How does a small helical protein grip a surface made largely of loops, where prolines and other oily side chains sit among arginines and exposed backbone? That is the problem posed by this site on a J domain-containing protein from Bacteroidota. The structures and binding effects described here are computed, and however plausible, none has been measured.

The target sequence: MAPWVKGSWFRTEHRPLRPEKPKVMKEIAESRALLGATADLSLKELNGLYKGLMKQHHPDRFTDEAGRAAAEAMSQRIIAAYKLLEGLHPETRAARAEEFERTLSSGIAGWQYKGRVLSLSFGDGSEHAFVGVPANTYNKFVAADATARFVRRHLIGAFPQRRVSSAVAA

The starting minibinder, 77 residues long: SSLDDLKDGAKEYVEYLKEEYEKAKKNGDVDIGKYFFKMEINAFAEAYADGSVSEDEKSKIKDKMLEELKKYVEENQ

Structure prediction before any mutation:
Amino acid sequence: MAPWVKGSWFRTEHRPLRPEKPKVMKEIAESRALLGATADLSLKELNGLYKGLMKQHHPDRFTDEAGRAAAEAMSQRIIAAYKLLEGLHPETRAARAEEFERTLSSGIAGWQYKGRVLSLSFGDGSEHAFVGVPANTYNKFVAADATARFVRRHLIGAFPQRRVSSAVAA
Amino acid sequence: SSLDDLKDGAKEYVEYLKEEYEKAKKNGDVDIGKYFFKMEINAFAEAYADGSVSEDEKSKIKDKMLEELKKYVEENQ
């Protein structure tokens, strides 16, 4: 799942009543501009742009300290832009959804809830975490008759999801 | 009140998400624009609700936000 939530939302002491608005569409536009990408590129085309820019901005192409530092900073921006666009790409999202459906179909073997993170262990040996899950949502998950259906309806797409460990090869 | 403040923030945040959806439409990214609605709503509610707003009240506000966004997308495709 895409990590668009990274850095977008903050809890602050004495904050105004309105949250800092997420800037995901601005980040997408800036990332495309940096890579010279358009919305309609395939994953392969996007990767090609990324590799070309990384080659162009490799620190080893520069002999002075300021040039090497600028190249390293630019390379970090290119990597961040590529990770964002690759993660949000329809091909990536479709592949991740298919992979997770197989994982979910393997059965939920166990779970742990701590610090608003709901971690699920699956029959295929993998572990996935859903971040920012309120206690009430967790309580409903525990009480659900069909926990896999609860995950599909109430967790997927509603909370950031991370794979903590990969499936064990059969 | 804290509930009224959350309701007001939710109205403002829904308008913000509509603007982001329109940007996504212009760029051919309608799938991405819709993809984040639930996550954005949940992040908003967790960032802006204080402890005086019950989970039931938060859930009602989140449901209203999502429903309004779904209607907007349907009417503005």

Each round makes one replacement in the binder and compares the result with the incumbent, the best design so far.

Q: What happens with leucine in place of Tyr35, in helix 2?

A: Predicted affinity is lower. The tyrosine rests against the target's Arg93, and the leucine variant cannot be placed with confidence. A flat aromatic ring may suit arginine better than a branched side chain does.

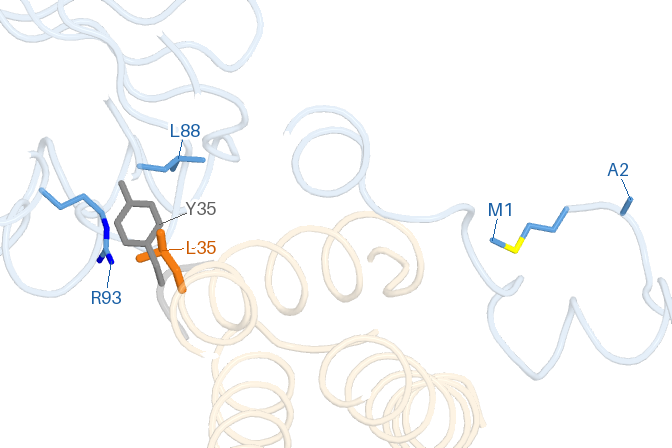
Leucine (orange) in place of Tyr35 (gray), with target residues including Leu88 and Arg93 in blue. Only one of the repeated predictions is pictured each time, with dashes for its possible hydrogen bonds; some don't hold up in repeat predictions, and the text doesn't count them.

Q: What about alanine in place of Gly33, in the same helix?

A: Predicted affinity is far higher, and this design becomes the incumbent. Glycine has no steady partner, and alanine only grazes the target's Met25. The binder's Lys23 and Ile32 also settle against that methionine, while its Lys38 loses contact with target Ala158. Alanine favors helices more than glycine does, so it probably helps by steadying helix 2.

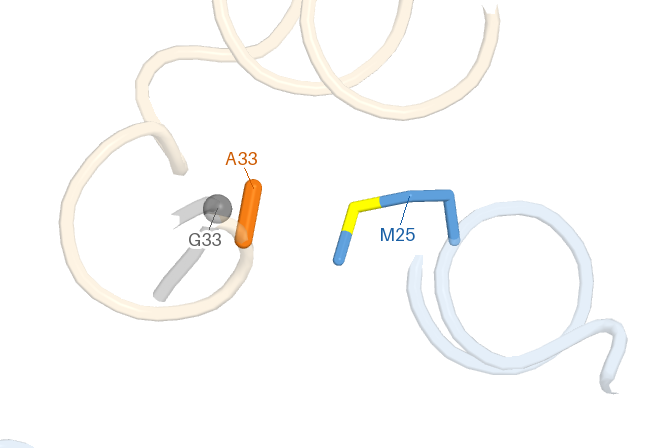
Alanine in place of Gly33, with the target's Met25.

Q: How does phenylalanine fare in place of Glu20, in helix 1?

A: It lowers predicted affinity. Glutamate lies against the target's Met25, and the ring reaches Pro22 and Val24 as well. However, binder Tyr13 loses target Lys21, and binder Lys23 loses Met25. The extra packing seems to come at the neighbors' expense.

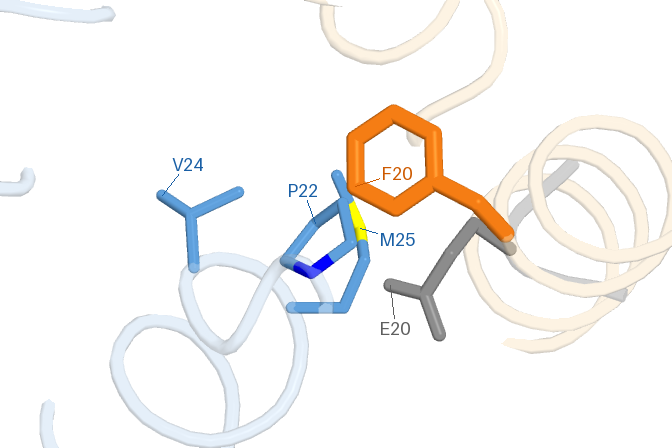
Phenylalanine in place of Glu20, with the target's Pro22, Val24 and Met25.

Q: With Ala33 now present, what does leucine do in place of Tyr35?

A: Again, predicted affinity is lower. Tyrosine's packing on target Arg93 gives way to glancing contact with Arg93 and Gly157. The binder shifts, separating its Ala24 from target Met25 and its Glu46 from target Pro134. The ring apparently helps set the binder's position.

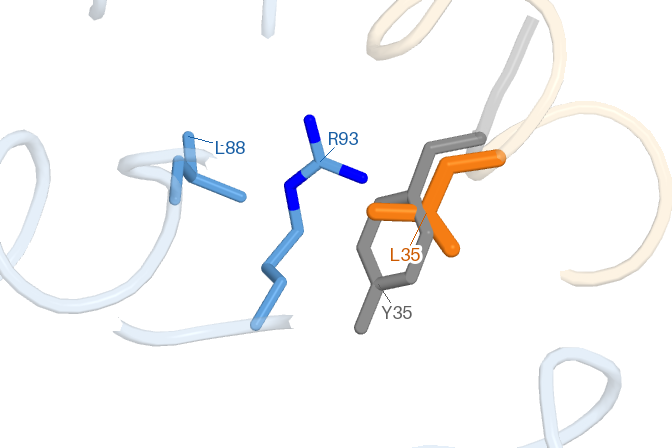
Leucine in place of Tyr35, with the target's Leu88 and Arg93.

Q: What comes of glutamate in place of Tyr13, in helix 1?

A: The variant has lower predicted affinity. Tyrosine leans on the target's Trp9 and Lys21, whereas glutamate hardly reaches the lysine. An opposite charge nearby seems a poor substitute for aromatic packing.

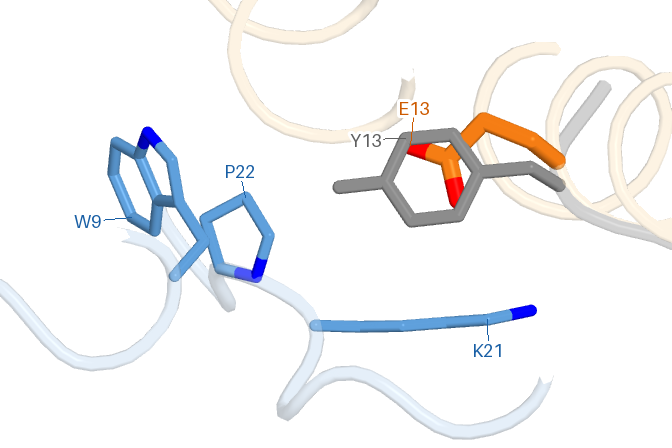
Glutamate in place of Tyr13, with the target's Trp9, Lys21 and Pro22.

Q: And tyrosine in place of Asp29, early in helix 2?

A: Predicted affinity is much lower. Aspartate forms a salt bridge with the target's Arg32, which neutral tyrosine cannot reproduce. No reliable bound arrangement emerges, suggesting that the charge pair is an anchor.

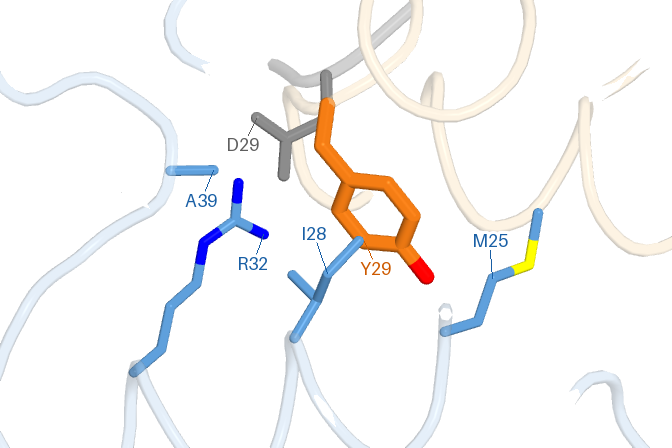
Tyrosine in place of Asp29, with the target's Met25, Ile28, Arg32 and Ala39.

Q: What does leucine do in place of Ala47, toward the other end of that helix?

A: It leaves predicted affinity far lower. Alanine sits against the target's Pro19. Leucine meets target Trp9 and Phe10 instead, and binder Tyr13 loses target Lys21. The larger side chain may disturb a close fit against this loop.

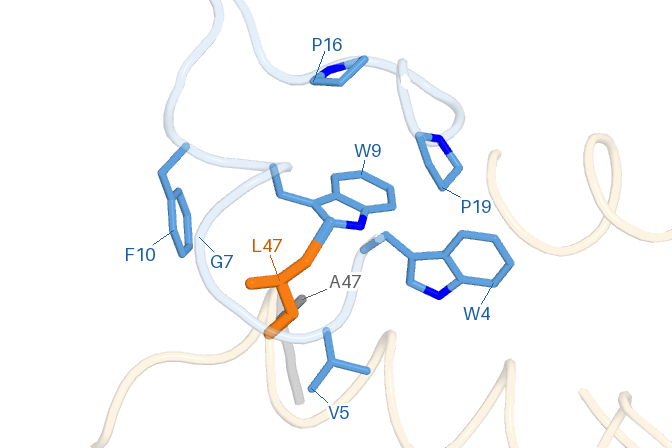
Leucine in place of Ala47, with target residues including Trp9, Phe10 and Pro19.

Q: How about methionine in place of Ile32, in helix 2?

A: The result is much lower predicted affinity. Isoleucine nestles against Met25 and Ile28 on a target helix, while with methionine the binder's placement is uncertain. Both are hydrophobic, so the difference may lie in isoleucine's compact, less flexible shape.

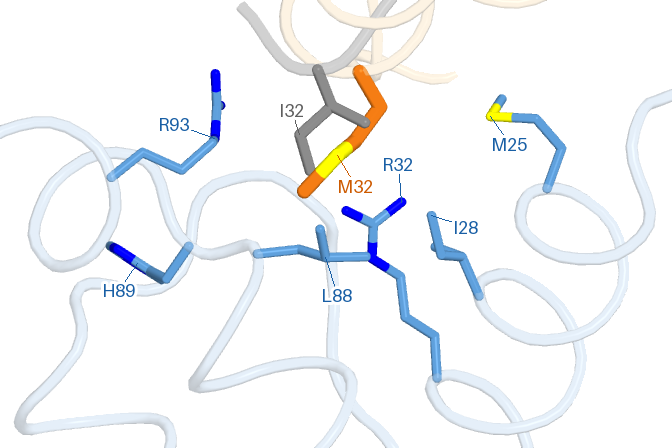
Methionine in place of Ile32, with target residues including Met25, Ile28 and Leu88.

Q: What follows from tyrosine in place of Asn42, also in helix 2?

A: Predicted affinity drops sharply. Asparagine hydrogen bonds to the backbone of target Ala158 and rests on neighboring Phe159. The variant yields no trustworthy complex, plausibly because tyrosine is too long to make that bond from the same position.

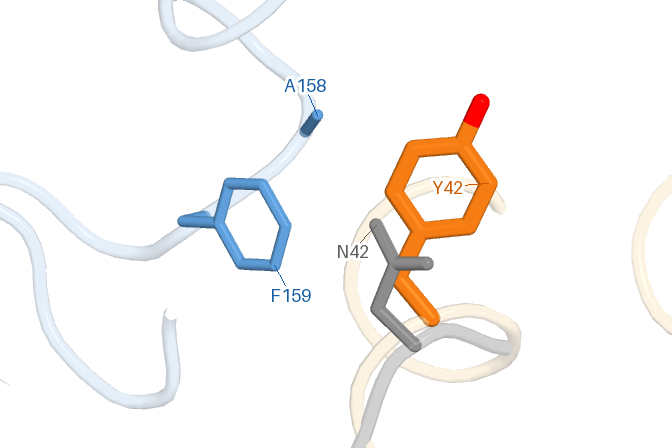
Tyrosine in place of Asn42, laid onto the earlier design's pose, with the target's Ala158 and Phe159.

Q: One helical turn back, what about tryptophan in place of Lys38?

A: Here predicted affinity is far lower. Lysine only brushes the target's Gly157 and Ala158, and the variant has no dependable docking position. Such light contact does not explain the loss, though a rigid double ring may lack room beside the loop.

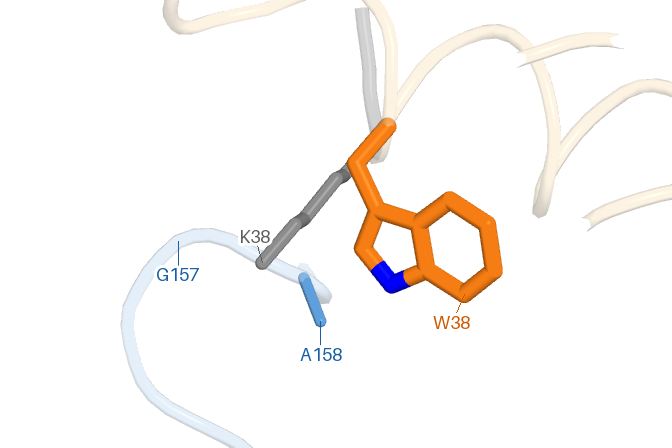
Tryptophan in place of Lys38, laid onto the earlier design's pose, with the target's Gly157 and Ala158.

Q: What happens next door, with isoleucine in place of Met39?

A: Predicted affinity is essentially unchanged, so the incumbent stays. Methionine spans the target's Phe10 and the loop from Gly157 to Pro160. Isoleucine keeps Ala158, Phe159 and Pro160, and binder Lys38 gains packing on Ala158. Hydrophobic cover over that part of the loop appears sufficient.

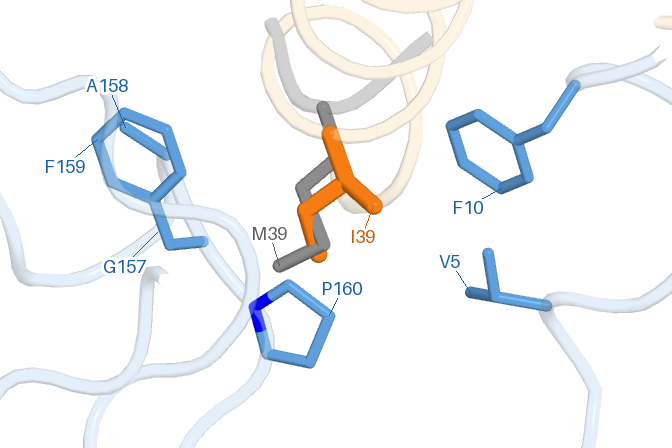
Isoleucine in place of Met39, with target residues including Phe10, Ala158, Phe159 and Pro160.

Q: How does arginine fare in place of Glu40, midway along helix 2?

A: Predicted affinity is higher, and Arg40 joins Ala33 in the incumbent. Glutamate skims the target's Phe10 and Pro22, while arginine packs against the proline. Binder Tyr13 gains a hydrogen bond to the backbone of target Glu20, and binder Lys38 and Phe44 meet target Ala158 and Pro19, respectively. With no new salt bridge, reach may matter more than charge.

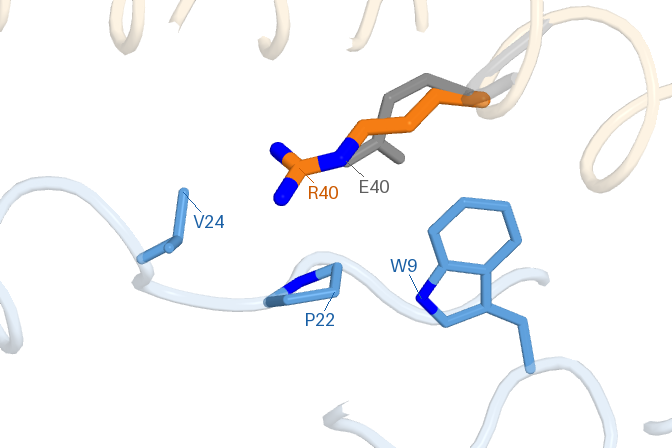
Arginine in place of Glu40, with the target's Trp9, Pro22 and Val24.

Q: What about arginine in place of Ala33?

A: This makes predicted affinity far lower. Alanine lightly touches the target's Met25, and with arginine no convincing bound position is found. Both residues favor helices, so bulk or charge is the likelier problem.

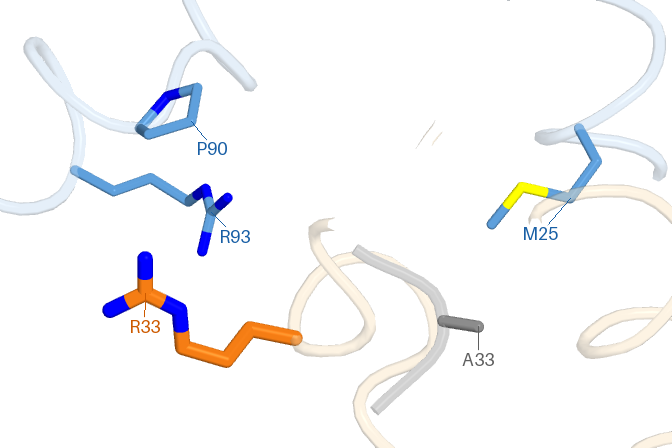
Arginine in place of Ala33, laid onto the earlier design's pose, with the target's Met25, Pro90 and Arg93.

Q: What does isoleucine do in place of Ala47?

A: Predicted affinity comes out much lower. Alanine fits against the target's Pro19, whereas the isoleucine variant cannot be positioned reliably. Together with the leucine result, this suggests there is room only for a small side chain.

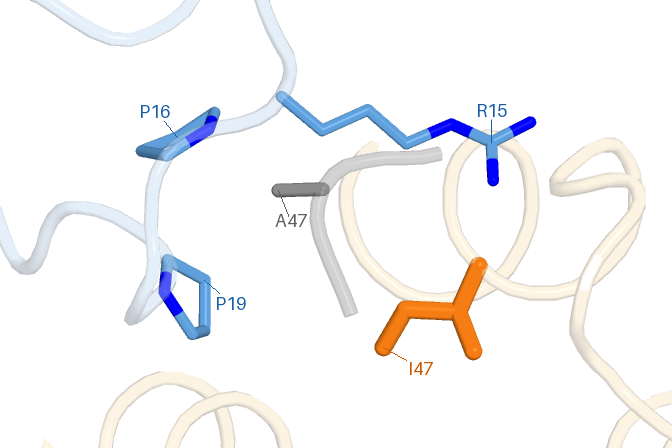
Isoleucine in place of Ala47, laid onto the earlier design's pose, with the target's Arg15, Pro16 and Pro19.

Q: And tryptophan in place of Gly28, in the loop before helix 2?

A: The design has far lower predicted affinity. Glycine makes no lasting target contact and the variant's placement is unclear, so contacts offer no explanation. The turn may need backbone angles that glycine adopts most easily.

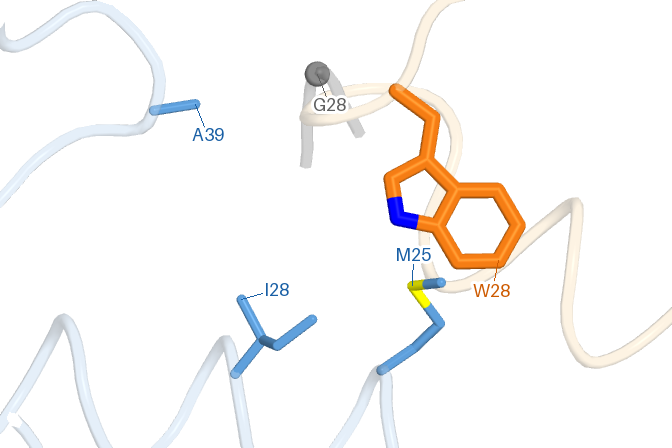
Tryptophan in place of Gly28, laid onto the earlier design's pose, with the target's Met25, Ile28 and Ala39.

Q: What comes of lysine in place of the binder's Glu20?

A: Predicted affinity falls steeply. In the incumbent, glutamate lies against target Met25 and hydrogen bonds to its backbone. Lysine's side chain cannot accept a hydrogen bond and carries the opposite charge, which may be why no well-defined complex emerges.

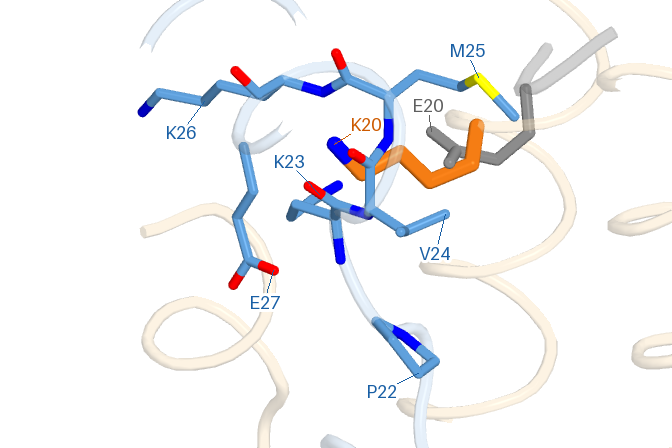
Lysine in place of Glu20, laid onto the earlier design's pose, with the target's Pro22 through Glu27.

Q: How does leucine fare in place of Phe36, in helix 2?

A: Predicted affinity is higher, and the replacement is kept. Phenylalanine presses on the target's Trp4, Val24 and Leu88, while leucine just grazes Phe10 and Val24. Binder Tyr35 gains target Leu88, and binder Met39 and Arg40 gain Phe10. Meanwhile, binder Ile32 loses its packing on target Met25 and Ile28, as does Arg40 on target Pro22. The smaller side chain may let its neighbors settle better, though these mixed changes leave the cause uncertain.

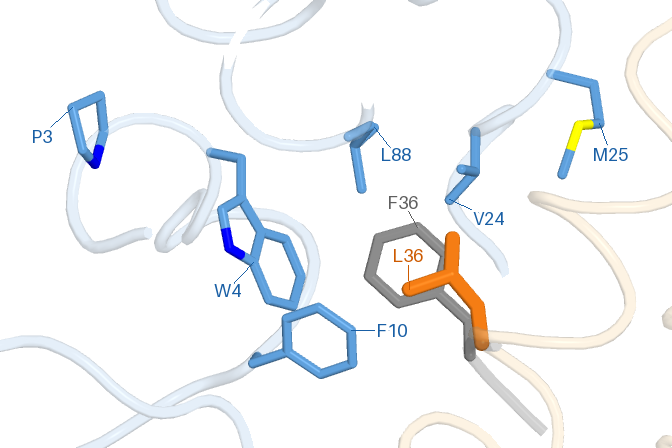
Leucine in place of Phe36, with target residues including Trp4, Phe10, Val24 and Leu88.

The best design of the series carries alanine in place of Gly33, leucine in place of Phe36 and arginine in place of Glu40. Its predicted affinity is far higher than that of the start, and its interface is modelled with confidence.

Its sequence: SSLDDLKDGAKEYVEYLKEEYEKAKKNGDVDIAKYLFKMRINAFAEAYADGSVSEDEKSKIKDKMLEELKKYVEENQ

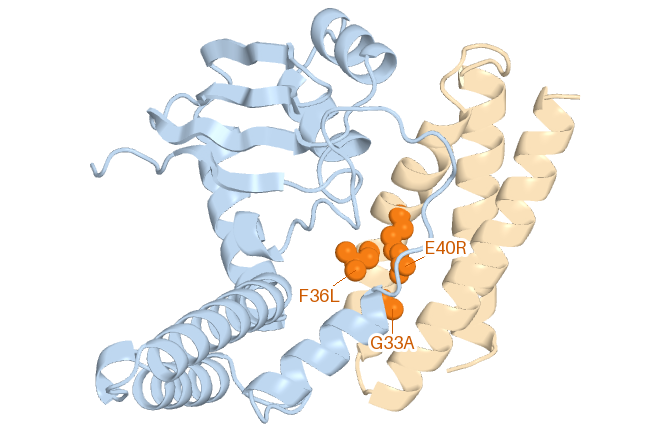
The whole final complex, with the target pale blue, the binder pale orange and the side chains that differ from the start as orange spheres.

For this target, the predictions favor nonpolar packing held in register by well-placed polar groups. On binder helix 1, that means tyrosines at 13 and 16 and glutamate at 20, all hydrogen bonding to the target's backbone between Glu20 and Met25. On helix 2, they favor aspartate at 29 for target Arg32, isoleucine at 32 and tyrosine at 35 near target Leu88, and asparagine at 42 for the backbone of target Ala158. Methionine or isoleucine serves at 39, leucine is preferred to phenylalanine at 36, and arginine at 40 reaches target Phe10, Val24 and the backbone of Pro22. Binder Asp31 and Glu46 pair with target Arg93 and Arg116, although they, like Tyr16, go untested.

The predictions also favor keeping the binder's small residues small, with glycine at 28 and alanine at 33 and 47. They argue against extra bulk at those positions, large rings at 38 or 42, giving up the aromatic rings at 13 or 35, and trading away the acidic side chains at 20 or 29.